Nanobody substitutions at the surface of a prolyl isomerase

A cysteine, set in a loop near a lysine, marked the site studied on this target, an opisthokont peptidyl-prolyl cis-trans isomerase. Around it lay arginines and a patch of hydrophobic side chains. Every structure and binding outcome below was predicted by computer, and none was measured.

Target: MADEQLPTGWEKRLSRSTGQHYYLNVYTKESQWDVPDKPAEPVSSSGPEQVQCSHLLVKHKDSRRPSSWREENITRTKDEALELVKSYREQIVQGKASFADLASKYSDCSSAKRGGDLGSFKRGAMQKPFEEASFALKVGELSEPVFTDSGVHIILRTV

Starting nanobody: QVQLQESGGGLVQAGGSLRLSCAASGGTISDYVMGWFRQAPGKEREFVAASSWDGGSTYYADSVRGRFTISRDNAKNTVYLEMNSLKPEDTAVYYCAAVLPDVYNGPREEYYDFWGQGTQVTVSS

Residues are numbered sequentially along each chain, without an antibody scheme. Substitutions always refer to the binder. Each mutant was built from and compared with the current lead, initially the starting nanobody.

Mutant 1. Asp31→Ile/Tyr59→Pro/Val99→Leu likely made a poorer binder than the current lead. Asp31 in CDR1 had formed a salt bridge with target Arg65, and Tyr59 in CDR2 had hydrogen-bonded to the backbone of target Gly124 and Ala125. Val99 had no stable contact. The mutant could not be placed reliably, and no single substitution could be blamed.

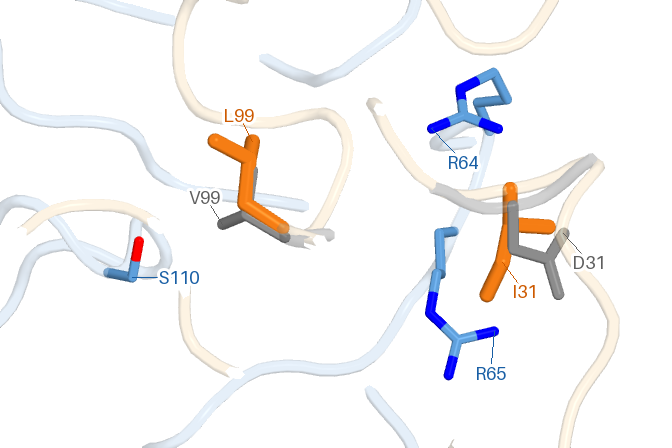
Asp31→Ile and Val99→Leu on the earlier pose near target Arg64, Arg65 and Ser110, with old side chains gray, new ones orange and target residues blue. Here and below, any dashes link polar atoms that lie close in one sampled model; a bond that most other predictions lack is treated as absent in the text.

Mutant 2. Ser30→Thr/Leu100→Ile/Asp102→Leu was predicted to be unfavorable for binding. Ser30 had only grazed target Arg64, while Leu100 had rested against target Arg65. Asp102 in CDR3 had paired with target Lys59, touched Leu57 and Cys109, and made a backbone hydrogen bond to Ser150. Leucine cannot form that ion pair, which may explain why no dependable pose emerged.

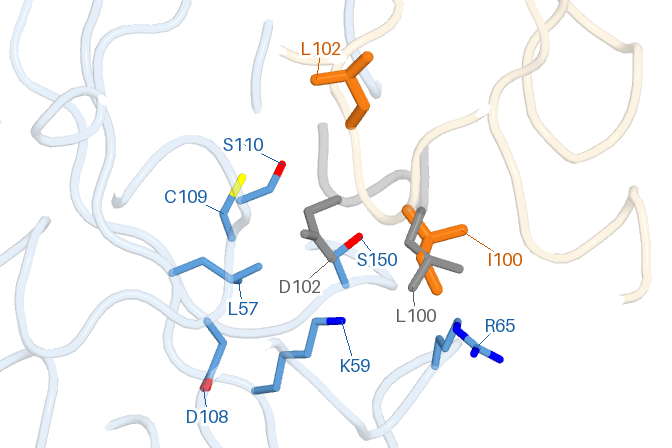
Asp102→Leu and Leu100→Ile on the earlier pose, near target Lys59, Arg65 and Cys109.

Mutant 3. Asp102→Val loosened the binder's predicted hold on the target. This substitution alone left the binding geometry uncertain. Valine has no charge to offer target Lys59, so losing the salt bridge was a plausible cause.

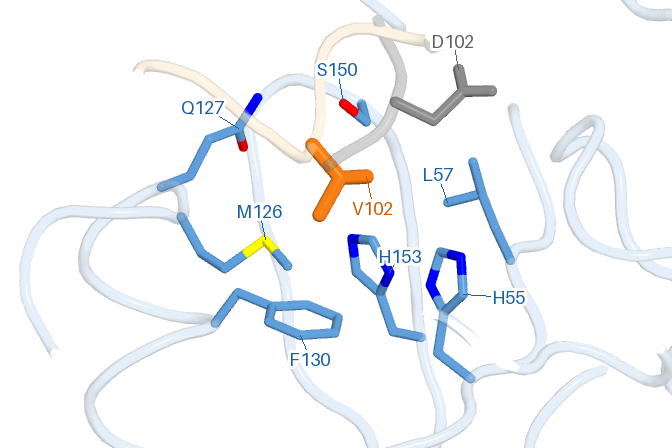
Asp102→Val with target His55, Leu57, Met126 and Phe130.

Mutant 4. With Asp102→Ser/Arg108→His/Tyr111→Ile, the binder was likely poorer than the current lead. In CDR3, Arg108 had skimmed target residues 117 to 120, and Tyr111 had lain against target Arg114 and Leu118, hydrogen-bonding to the backbone of Asp117 and Leu118. Tyrosine's hydroxyl and aspartate's charge disappeared together, and the model settled on no clear arrangement.

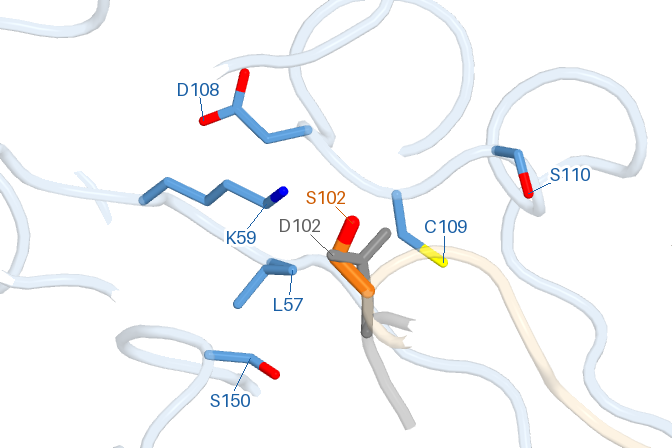
Asp102→Ser on the earlier pose, near target Leu57, Lys59 and Cys109.

Mutant 5. The computed effect of Asp31→Thr/Leu100→Val/Asp102→Ser on binding was unfavorable. The acids that had paired with target Arg65 and Lys59 became neutral, and the side chain at position 100, beside that arginine, shrank. The pose was unreliable, perhaps because hydroxyls are weak stand-ins for carboxylates.

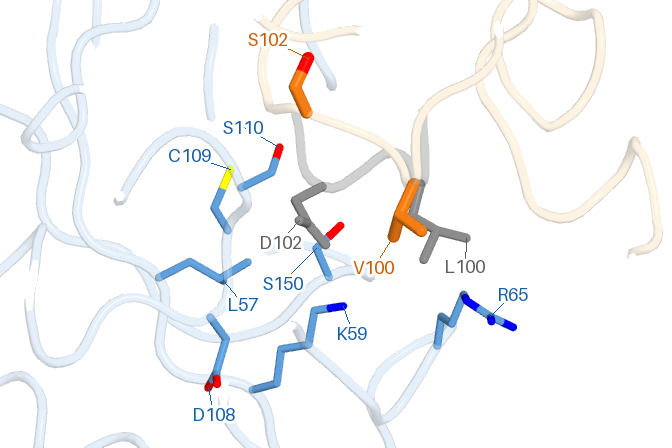
Asp102→Ser and Leu100→Val on the earlier pose, near target Lys59 and Arg65.

Mutant 6. After Asp31→Lys, the modelled hold was looser. A positive charge replaced the acidic partner of target Arg65, and no credible placement was found. Loss of the salt bridge, possibly compounded by repulsion, would account for this.

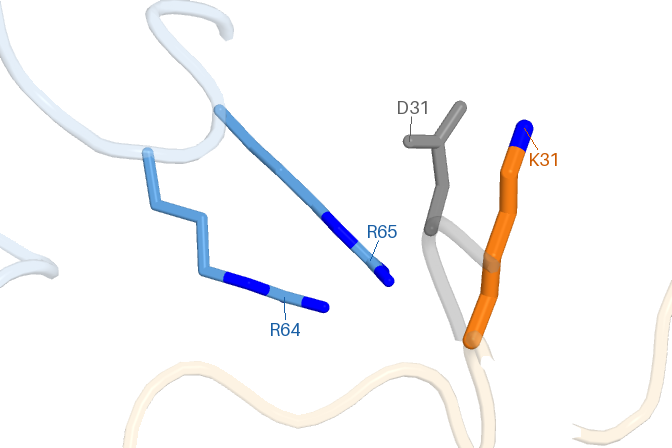
Asp31→Lys with target Arg64 and Arg65.

Mutant 7. Asp102→Ile gave what was likely a poorer binder, again without a trustworthy pose. Isoleucine might seem suited to target Leu57 and Cys109, but like valine it is branched and uncharged. Hydrophobic bulk apparently could not replace the pairing with target Lys59.

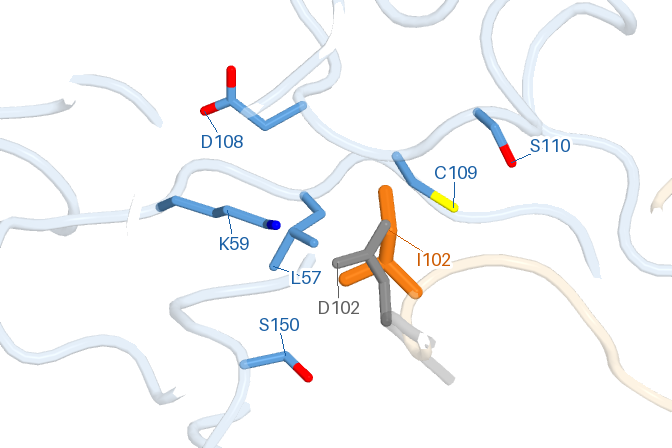
Asp102→Ile on the earlier pose, near target Leu57, Lys59 and Cys109.

Mutant 8. Asp31→Glu/Val99→Ile/Asp102→Gln was computed to disfavor binding. Glutamate kept the charge that had faced target Arg65, position 99 had made no lasting contact, and glutamine offered target Lys59 only a neutral amide. The complex was poorly defined, consistent with a need for charge at 102, although the other substitutions may have contributed.

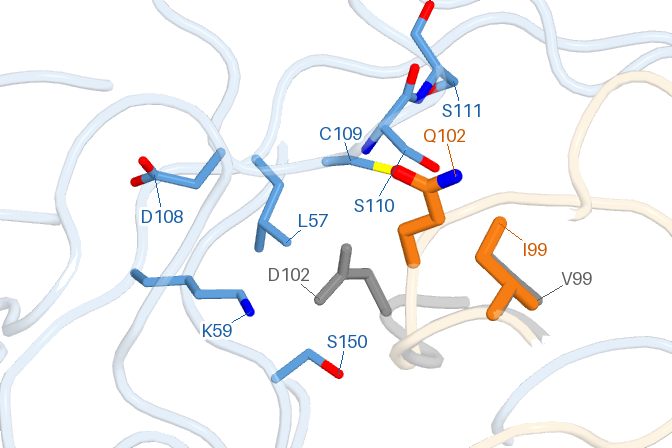
Asp102→Gln and Val99→Ile on the earlier pose, near target Lys59, Cys109 and Ser150.

Mutant 9. Tyr32→Ala/Tyr59→Leu/Asp113→Ala weakened the predicted hold. Of the replaced residues, only Tyr59 had consistently touched the target, and leucine could not reproduce its hydrogen bonds to Gly124 and Ala125. The other two might have supported the binder's loops. With no firm pose, the cause remained open.

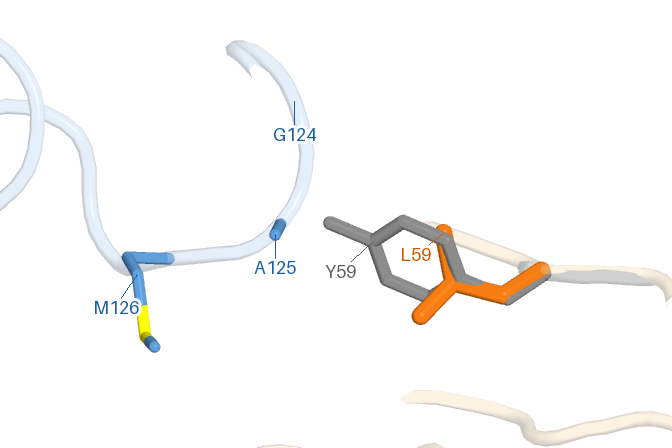
Tyr59→Leu on the earlier pose, near target Gly124, Ala125 and Met126.

Mutant 10. Leu100→Trp left the binder likely on par with the current lead. Tryptophan leaned on target Arg65 as leucine had. Binder Asp102 gained a backbone hydrogen bond to target Gln127, but binder Tyr59 lost its bond to Ala125, and Pro101 its contact with Arg64. These shifts seemed to cancel, and the starting nanobody remained the lead.

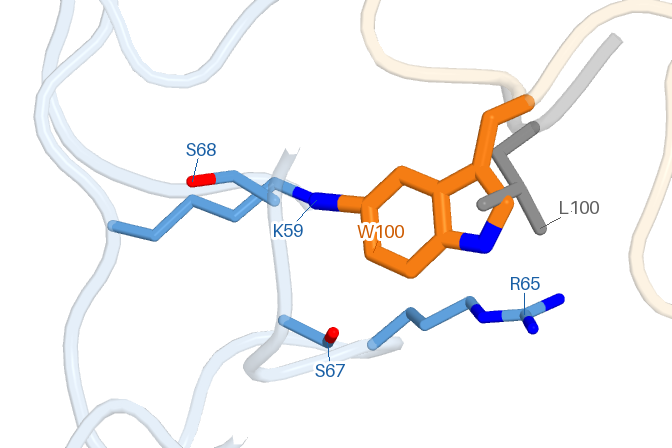
Leu100→Trp with target Lys59, Arg65, Ser67 and Ser68.

Mutant 11. For Leu100→Arg/Asp102→Gly/Tyr111→Ser, the predicted effect on binding was unfavorable. The substitutions put a positive charge where leucine had met target Arg65, removed the partner of target Lys59, and deleted the ring beside target Arg114 and Leu118. Any of these could explain the unresolved pose.

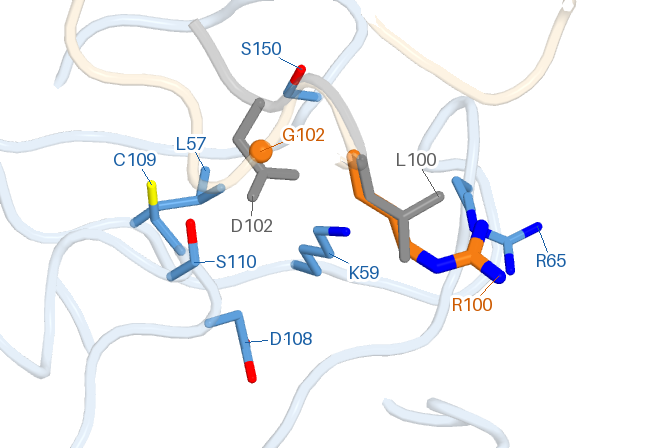
Asp102→Gly and Leu100→Arg on the earlier pose, near target Lys59 and Arg65.

Mutant 12. Tyr32→Trp/Tyr59→Gln/Asp102→Ser was expected to hold the target more loosely. Tyr32 had lacked a regular contact, whereas Tyr59 had covered target Gly124 and Ala125. No convincing placement emerged, as in every mutant that had removed the acid facing target Lys59.

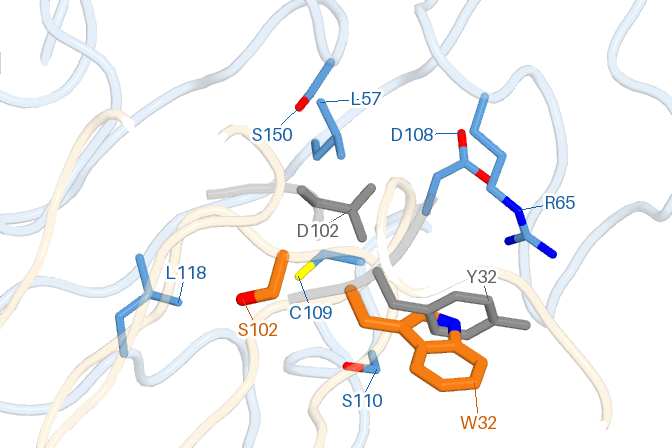
Asp102→Ser and Tyr32→Trp with target Leu57, Arg65 and Cys109.

Mutant 13. Pro101→Asp/Arg108→His/Tyr111→His likely made a better binder and became the current lead. Where proline had simply touched target Arg64, Asp101 made a backbone hydrogen bond to it. His108 settled against target Gly119 and Ser120 and bonded to the Ser120 backbone, a region arginine had only brushed. His111 gave up tyrosine's bonds to the target backbone but hydrogen-bonded to Arg114, still touching it and Leu118. Binder Tyr59 lost its bond to target Ala125.

Histidine's compact, polar ring may have suited both positions, though the credit could not be divided. His108 had also appeared in mutant 4, which lacked Asp102.

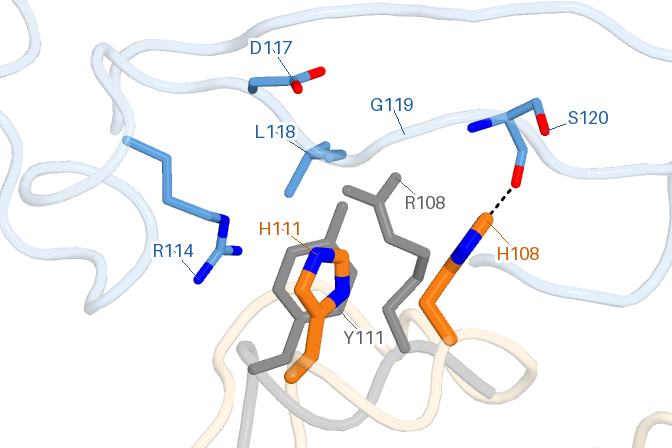
Tyr111→His and Arg108→His with target Arg114 and Asp117 to Ser120.

Mutant 14. His108→Ile was predicted to be unfavorable for binding, so histidine stayed. Isoleucine still touched target Gly119 but lost both the contact with Ser120 and the hydrogen bond to its backbone. This suggested that the exposed strand rewarded a polar partner over a purely hydrophobic one.

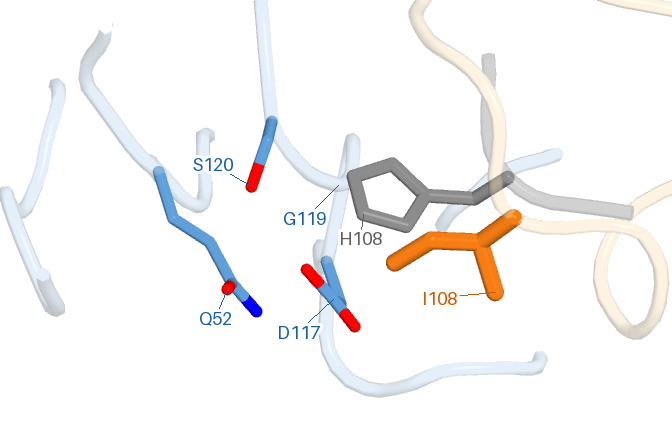
His108→Ile, with the old binder laid onto the new pose, near target Asp117, Gly119 and Ser120.

Mutant 15. Ser57→Thr/Tyr59→Asn/Tyr104→Gly tightened the modelled hold, and all three were carried forward. Tyr59 had pressed on target Ala125, and Tyr104 on Ala125 and Met126, but their replacements hardly reached these residues. Thr57 lost serine's faint contacts, and binder His111 lost its packing against Arg114 and Leu118.

The gains lay elsewhere. Binder Val103 and Asn105 formed backbone-to-backbone hydrogen bonds with target Gln127 and Ala125, respectively, and binder Glu110 made a backbone bond to target Arg114. Removing the bulky rings perhaps let CDR3 lie closer along the target loop.

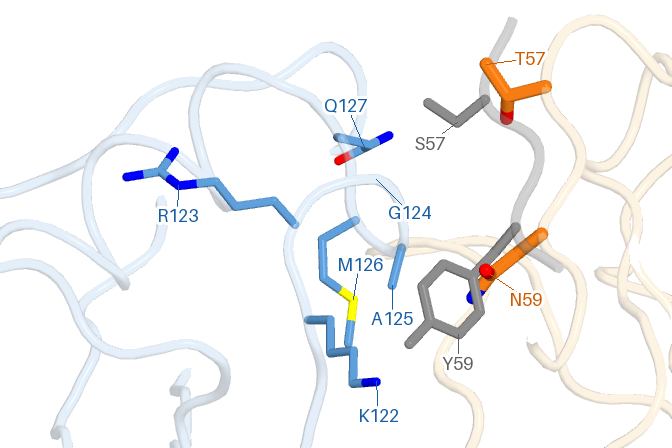
Tyr59→Asn and Ser57→Thr with the target segment from Lys122 to Gln127.

Mutant 16. Asn59→Ser likely improved on the current lead and replaced it. Serine, like asparagine, made only glancing contact with the target. However, binder Thr57 now met target Gly124 and hydrogen-bonded to the Ala125 backbone. Binder His111 regained its packing against target Arg114, while Glu110 lost its bond there. The smaller side chain may have made room for Thr57 to engage.

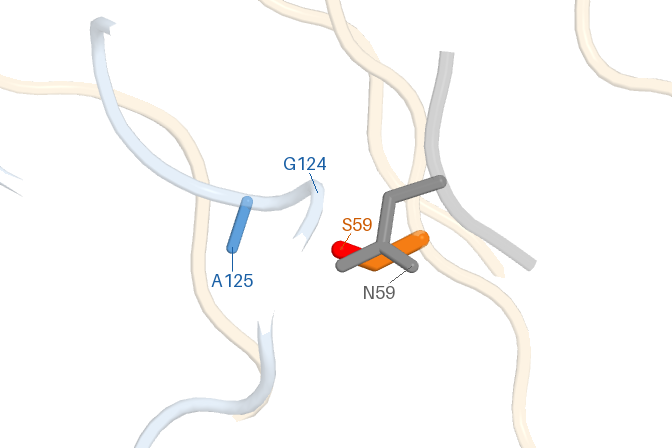
Asn59→Ser with target Gly124 and Ala125.

Mutant 16 was the best design overall, predicted to bind far better than the start and with a confidently modelled interface. It carried Ser57→Thr/Tyr59→Ser/Pro101→Asp/Tyr104→Gly/Arg108→His/Tyr111→His.

Final nanobody: QVQLQESGGGLVQAGGSLRLSCAASGGTISDYVMGWFRQAPGKEREFVAASSWDGGTTSYADSVRGRFTISRDNAKNTVYLEMNSLKPEDTAVYYCAAVLDDVGNGPHEEHYDFWGQGTQVTVSS

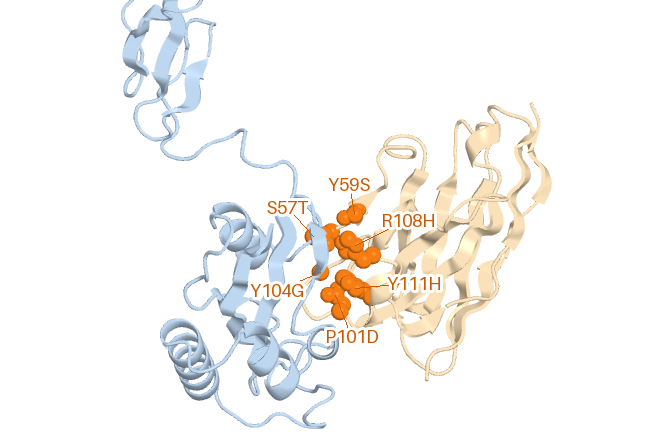
The whole final complex, with the target pale blue, the binder pale orange and side chains that differ from the start as orange spheres.

Taken together, the predictions favored acidic residues facing the target's basic loop. Binder Asp102 ended up paired with both target Lys59 and Arg65, and every replacement tried, all uncharged, came with a poorer prediction. Binder Asp31 and Leu100 lay against that arginine, with Asp101 and Trp53 at target Arg64. Hydrophobic contact came from binder Val103, never varied, against target His55, Leu118, Met126 and Phe130.

Along the target backbone, the predictions favored hydrogen-bonding partners and little bulk: His108 at target Ser120, and Thr57 and Asn105 at target Ala125, accompanied by serine at binder position 59 and glycine at 104. His111, bonded to target Arg114, belonged to a favorable combination but was never tested alone. The choices to avoid were removing the acid at 102, reversing the charge at 31 and putting a purely hydrophobic side chain at 108, while extra bulk at 100 brought no predicted gain.